The nanobody covers a patch of β-strands and adjoining loops on a catechol 2,3-dioxygenase-like lactoylglutathione lyase family enzyme from the Terrabacteria group, a surface that mixes hydrophobic side chains with histidines and carboxylates. All structures and outcomes here are computed predictions, and none was measured.

Target sequence: MDWKIELIAVPVTDVDRAKAFYVEQVGFAADHDHQVDEGLRFVQLTPPGSACSIVIGTGITDMVPGTQSSIQMVVPDADAARKHLIDNGVEASEIDDQPWGRFVSFPDPDGNTWTLQQLPDYAAQAAAGADVN

Starting nanobody: EVQLVESGGGVVQPGGSLRLSCAASGFTSAIYAYYWYRQAAGIERELIARIAYSHPDRYVDSVKGRFTISRDNSENTMYLQMNSLRAEDTGLYYCAKVDLTPRIGFLEIWGQGTLVTVSS

Co-folded model of the target and the binder:
């Protein structure tokens, strides 16, 4: 089965503010921004390297602004991701270190939440057990 | 190939009714809007009604309460119910569709028009 999630709606109040946050502070690419009419705007934003995008705008979802939660994204390095977010003025959580990964979360300006996960690195675990002789 | 085909135009007396149809053929995106425009002789094309996925129906003031835009459950056909027709409603009626897709972004498609004539 070769099914892929293509697009996830993220409900926002101020589309320009949300676009600036995701593009300038987080680092997503703005693929499309179309003001179709006064009540319909479609802004597609894509994390670099992702096949799945998000859409923000007006008239594109019935969701209450700020209620999108539990979107989880894999990153190669949780420390680097957290530093990037902090350096760009994003309120990022402390790293939550678990056996199944290292986690960082952040909200957008409307309260929609993101979770970043670095997958476990068995090579690093093996290195930490190396003999110090 | 995506095409829009209007139908249901004709000649009707003042106070009469017509139902216009706009059938879309080909693939359509999940996020879209449909529009009805009309064009009288010597006048610029006027947007008269719109319906969109997550947006309230909108009408120009001159048709409010008389015209109703709708779509069927398949979302391949849009309708314009026109009641209490007046001479000034005479014109060529076009449907248009906007598809919003991740691959293309924005695609606007127009029909060829159907003629409505309101005369005694």

Numbering runs sequentially along each chain, without an antibody scheme. Each design is compared with the parent sequence, meaning the best one so far. Mutations are always in the binder.

## Design 1: positions 105 and 106

Carrying Gly105Arg+Phe106Leu, the binder is predicted to attach less firmly. In the parent's CDR3, Gly105 grazes target His32 and His34, while Phe106 rests against target His34 and Val36. The variant cannot be placed reliably, so its contacts offer no explanation.

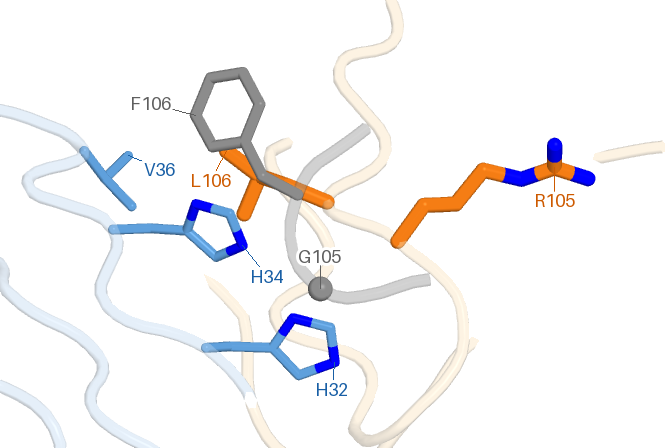
Gly105Arg+Phe106Leu beside target His32, His34 and Val36, with old side chains gray, new ones orange and target residues blue. Throughout, dashed lines are the polar contacts of just the one model drawn; a bond that most other predictions lack is treated as absent in the text.

## Design 2: position 50

Here we model Arg50Ile, and it appears to enhance binding. This CDR2 position gives up its salt bridge to target Asp37, but binder Arg58 switches from target Glu38 to Asp37, plausibly compensating. Contacts also shift at binder Ser54 and His55, leaving the source of the gain unclear. Ile50 is carried forward.

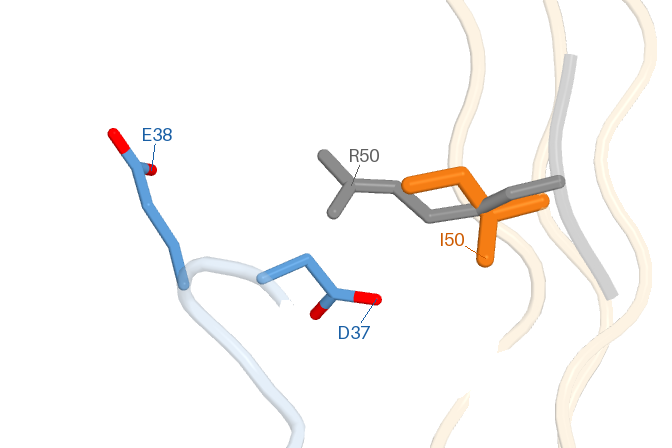
Arg50Ile near target Asp37 and Glu38.

## Design 3: positions 55 and 58

His55Ala+Arg58Ile leaves the predicted hold far looser, with no dependable placement. In the parent, His55 lies against target Gly39 and Gly59, and Arg58 supplies the remaining salt bridge to target Asp37. Leaving that carboxylate without a positive partner may be the problem.

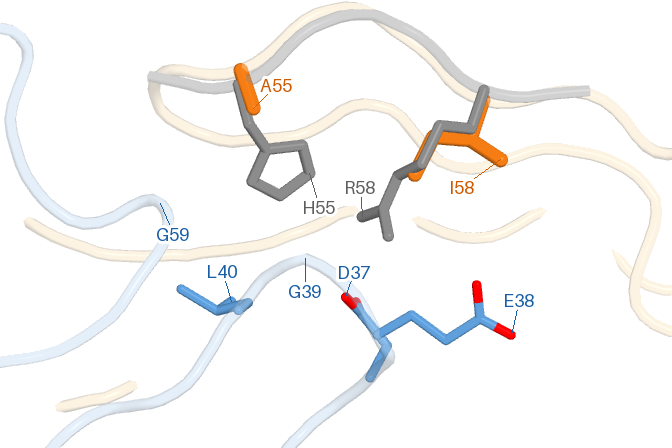
His55Ala+Arg58Ile with target Asp37, Glu38, Gly39, Leu40 and Gly59.

## Design 4: positions 50 and 55

For Ile50Arg+His55Ala, the prediction is better binding. Arg50 recovers its salt bridge to target Asp37, and binder Arg58 returns to target Glu38, while Ala55 hardly reaches the glycines that histidine covered. Pairing both carboxylates may help, although neither mutation is tested alone in this parent. Both are kept.

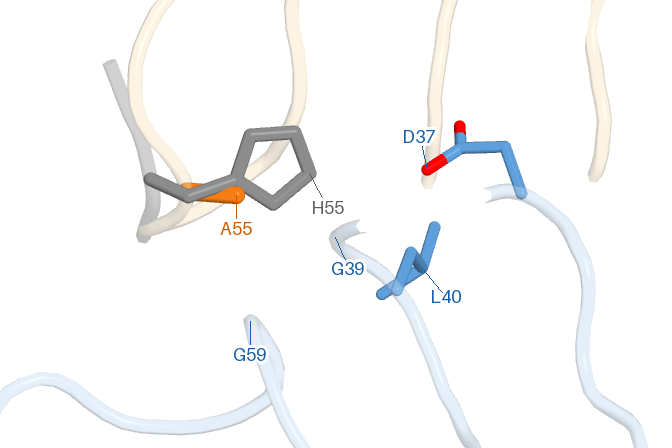
His55Ala near target Asp37, Gly39, Leu40 and Gly59.

## Design 5: positions 53 and 106

Consider Tyr53Arg+Phe106Arg, which is expected to improve binding. Arg53 only brushes target Asp62, and binder Ser54 takes over the tyrosine's contact with target Ile60. Arg106 lies against target His34 and Val36 as phenylalanine did. Added positive charge may suit this acidic target, but the credit cannot be divided. Both join the parent sequence.

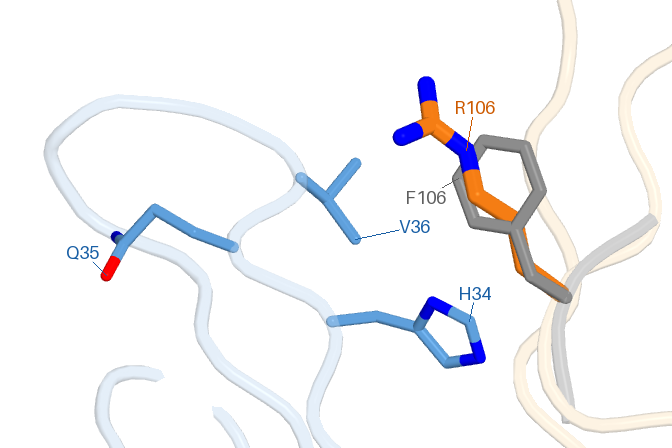
Phe106Arg beside target His34, Gln35 and Val36.

## Design 6: positions 31 and 58

In the modeled complex, Ile31Leu+Arg58Ile binds about as favorably as the parent sequence. In CDR1, Leu31 keeps contact with target Phe42 but loses Ile60, and Ile58 forfeits the salt bridge to target Glu38. Those contacts seem dispensable, unless opposing effects cancel. The parent stands.

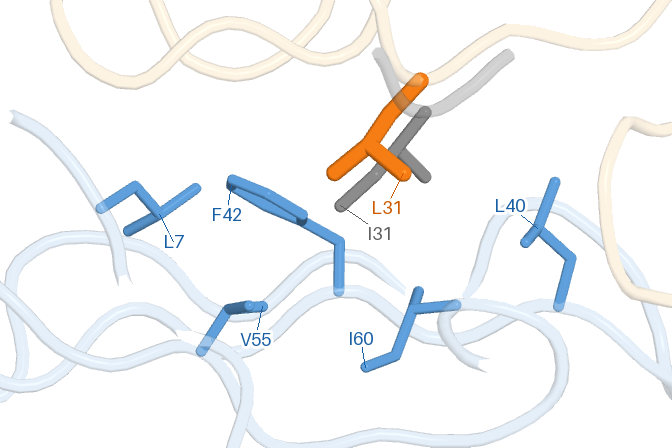
Ile31Leu among target Leu7, Leu40, Phe42, Val55 and Ile60.

## Design 7: position 102

With Pro102Leu, the binder is expected to attach less firmly. Leucine retains proline's contacts with target Glu6 and Leu7 and its backbone hydrogen bond to His32, and even reaches target Gln44. The contacts do not explain the loss; perhaps leucine's bulk is awkward here.

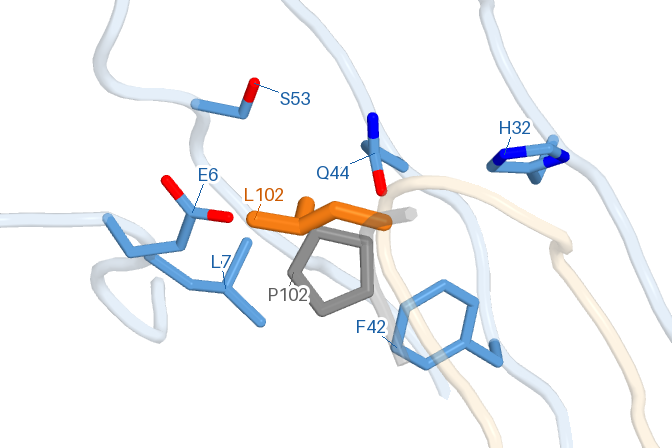
Pro102Leu with target Glu6, Leu7, His32, Phe42 and Gln44.

## Design 8: position 35

The mutation modeled here is Tyr35Arg, and it appears to impair binding. Tyrosine both leans on target Asp37 and hydrogen-bonds to it, whereas arginine bonds to the backbone of target Val36. Positive charge near a carboxylate is apparently no substitute for a well-placed ring and hydroxyl.

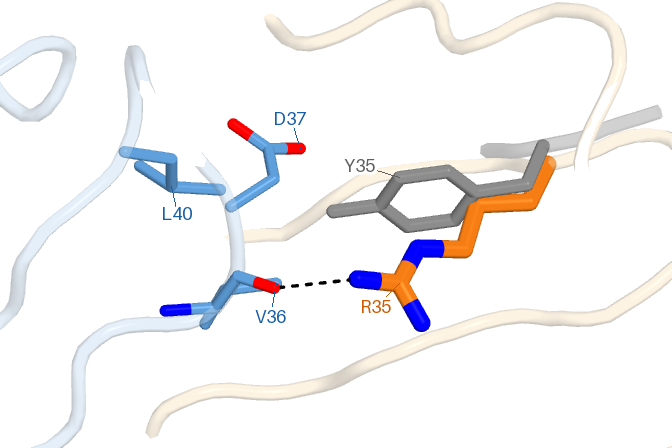
Tyr35Arg near target Val36, Asp37 and Leu40.

## Design 9: position 105

Gly105Arg loosens the computed hold on the target. Where glycine made only glancing contact, arginine rests on target His32 and forms a backbone hydrogen bond to His34. The added contacts do not account for the result, but the loop may need glycine's conformational freedom.

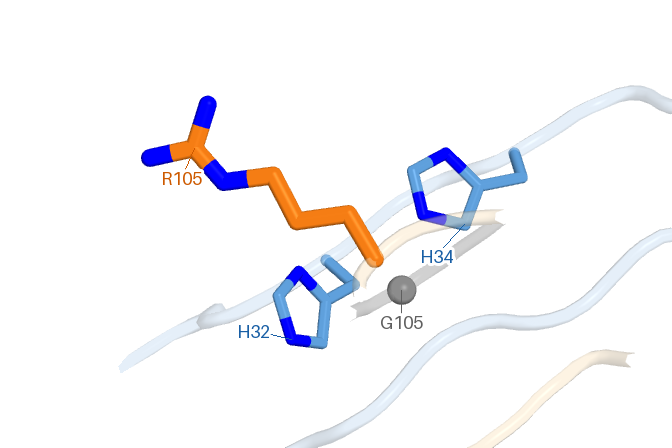
Gly105Arg beside target His32 and His34.

## Design 10: positions 54 and 102

For Ser54Asn+Pro102Ala, the prediction is essentially no difference. Asn54 stays against target Ile60 and Thr61 and adds a hydrogen bond to Asp62. Ala102 loses target Leu7 but keeps Glu6 and the backbone bond to His32. Both may be tolerated, or they may offset each other. Neither is kept.

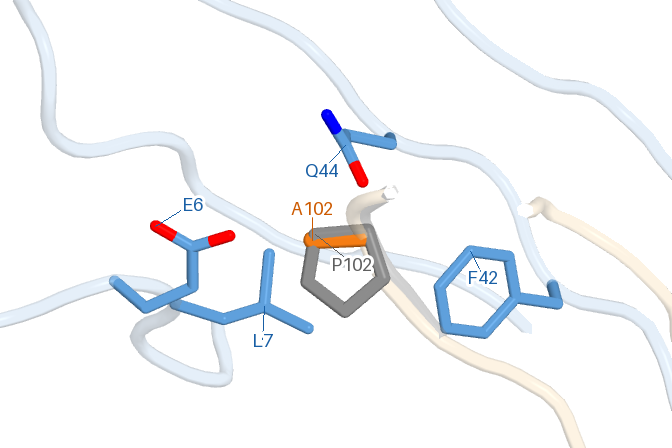
Pro102Ala with target Glu6, Leu7, Phe42 and Gln44.

## Design 11: positions 100 and 103

Take Leu100Tyr+Arg103Tyr, which is predicted to worsen binding greatly. Leu100 nestles against target Val36, Leu40 and Phe42; tyrosine loses Leu40, and binder Val98 comes off Val36. Tyr103 cannot replace the salt bridge to target Glu6. Poorer hydrophobic fit, the missing charge pair or both could be responsible.

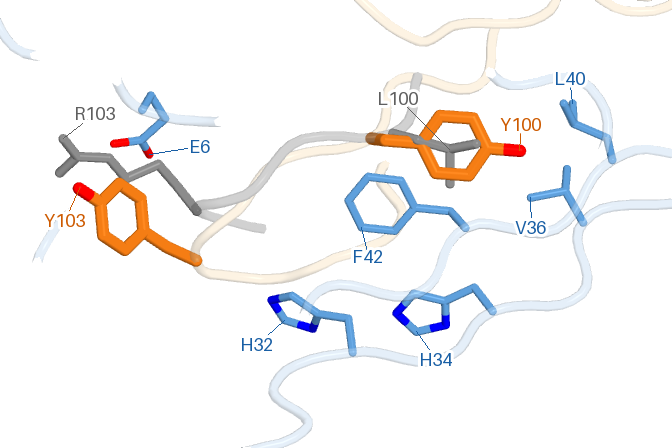
Leu100Tyr+Arg103Tyr with target Glu6, His32, His34, Val36, Leu40 and Phe42.

## Design 12: positions 35 and 50

In the computed complex, Tyr35Phe+Arg50Lys binds less favorably than the parent sequence. Lys50 preserves the salt bridge to target Asp37, but Phe35, lacking a hydroxyl, loses the hydrogen bond and most contact with that residue. This points toward the hydroxyl, though lysine may share the cost.

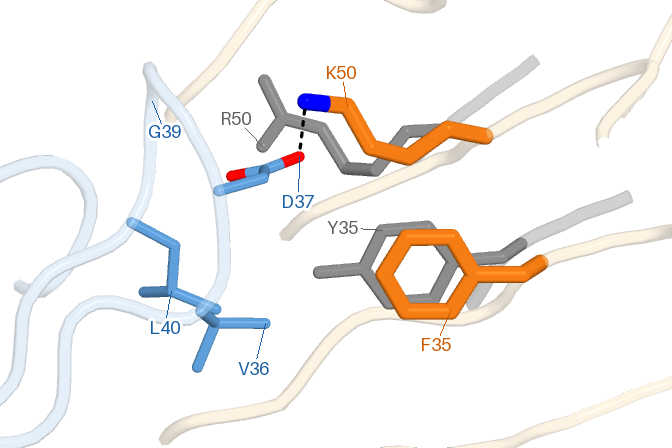
Tyr35Phe+Arg50Lys near target Val36, Asp37, Gly39 and Leu40.

## Design 13: positions 53 and 58

Carrying Arg53Ser+Arg58Ile, the binder is predicted to attach more firmly. Position 53 trades a faint contact with target Asp62 for one with Gly59, and position 58 loses its salt bridge to target Glu38. The contacts give no clear reason, though less crowding of positive charge in CDR2 might help. Both mutations are carried forward.

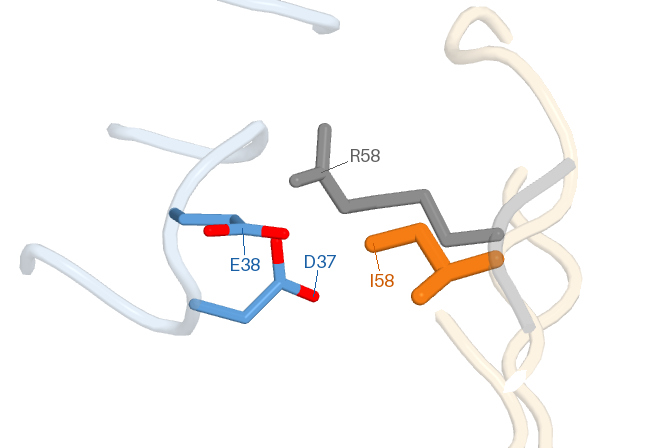
Arg58Ile beside target Asp37 and Glu38.

## Design 14: position 50

Modeled next is Arg50Ser, which appears to impair binding severely, leaving no reliable placement. The salt bridge to target Asp37 is removed, and unlike in design 2, the binder has no Arg58 to step in. That difference probably explains the opposite outcomes.

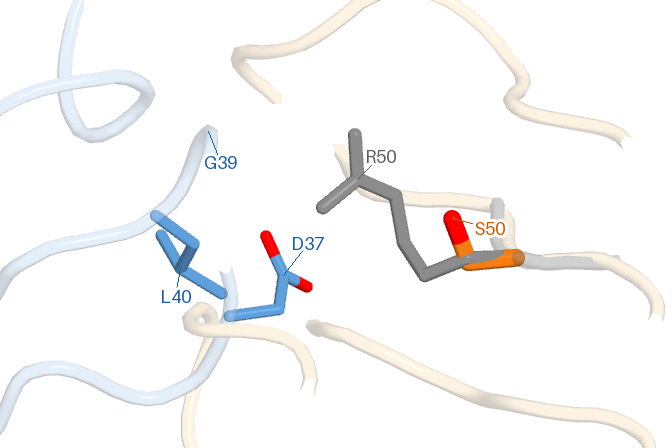
Arg50Ser, laid onto the earlier design's pose, with target Asp37, Gly39 and Leu40.

## Design 15: positions 54 and 55

Ser54Ile+Ala55Ser leaves the predicted hold about as it was. Ile54 adds target Gly59 to serine's contacts with Ile60 and Thr61, and Ser55 hydrogen-bonds to the backbone of target Gly39, which alanine only skimmed. Binder Leu100 gains target His34, while binder Arg106 loses target Val36. The changes may balance out, and the parent stands.

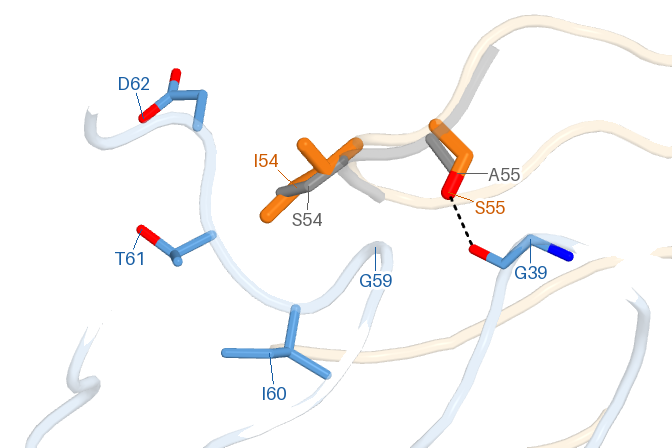
Ser54Ile+Ala55Ser with target Gly39, Gly59, Ile60, Thr61 and Asp62.

## What the predictions favor

The best overall is design 13, which differs from the start by Tyr53Ser+His55Ala+Arg58Ile+Phe106Arg. It is predicted to bind far better than the starting nanobody, with moderate confidence in the modeled interface.

Final sequence: EVQLVESGGGVVQPGGSLRLSCAASGFTSAIYAYYWYRQAAGIERELIARIASSAPDIYVDSVKGRFTISRDNSENTMYLQMNSLRAEDTGLYYCAKVDLTPRIGRLEIWGQGTLVTVSS

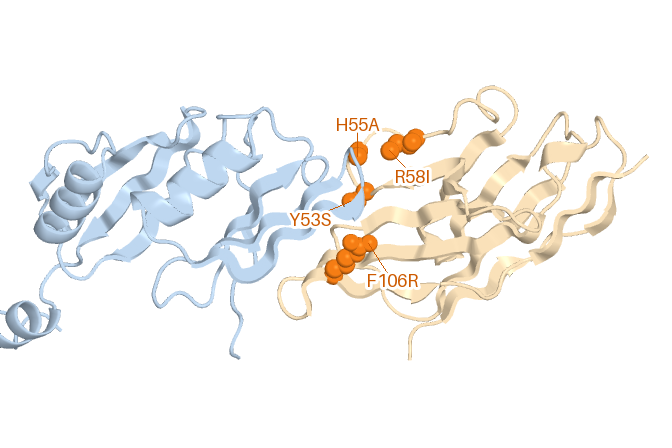
The whole final complex, with the target pale blue, the binder pale orange and side chains that differ from the start as orange spheres.

The predictions favor a binder that gives target Asp37 both a hydrogen bond from Tyr35 and a positive partner, here Arg50. They also favor aliphatic side chains over the target's Val36, Leu40 and Phe42, with binder Leu100 flanked by Val98 and Ile31, and Arg103 paired with target Glu6, although Leu100 and Arg103 are only tested together.

Elsewhere in CDR3, the preference is for a compact residue at 102, glycine at 105, and a side chain at 106 long enough to lie against target His34 and Val36. Binder positions 53 to 55 are more permissive, and 58 needs no charge while Arg50 is present. The changes to avoid are leaving target Asp37 without a salt bridge, replacing binder Tyr35, putting tyrosines at both 100 and 103, and adding bulk at 102 or 105, even when it makes new contacts.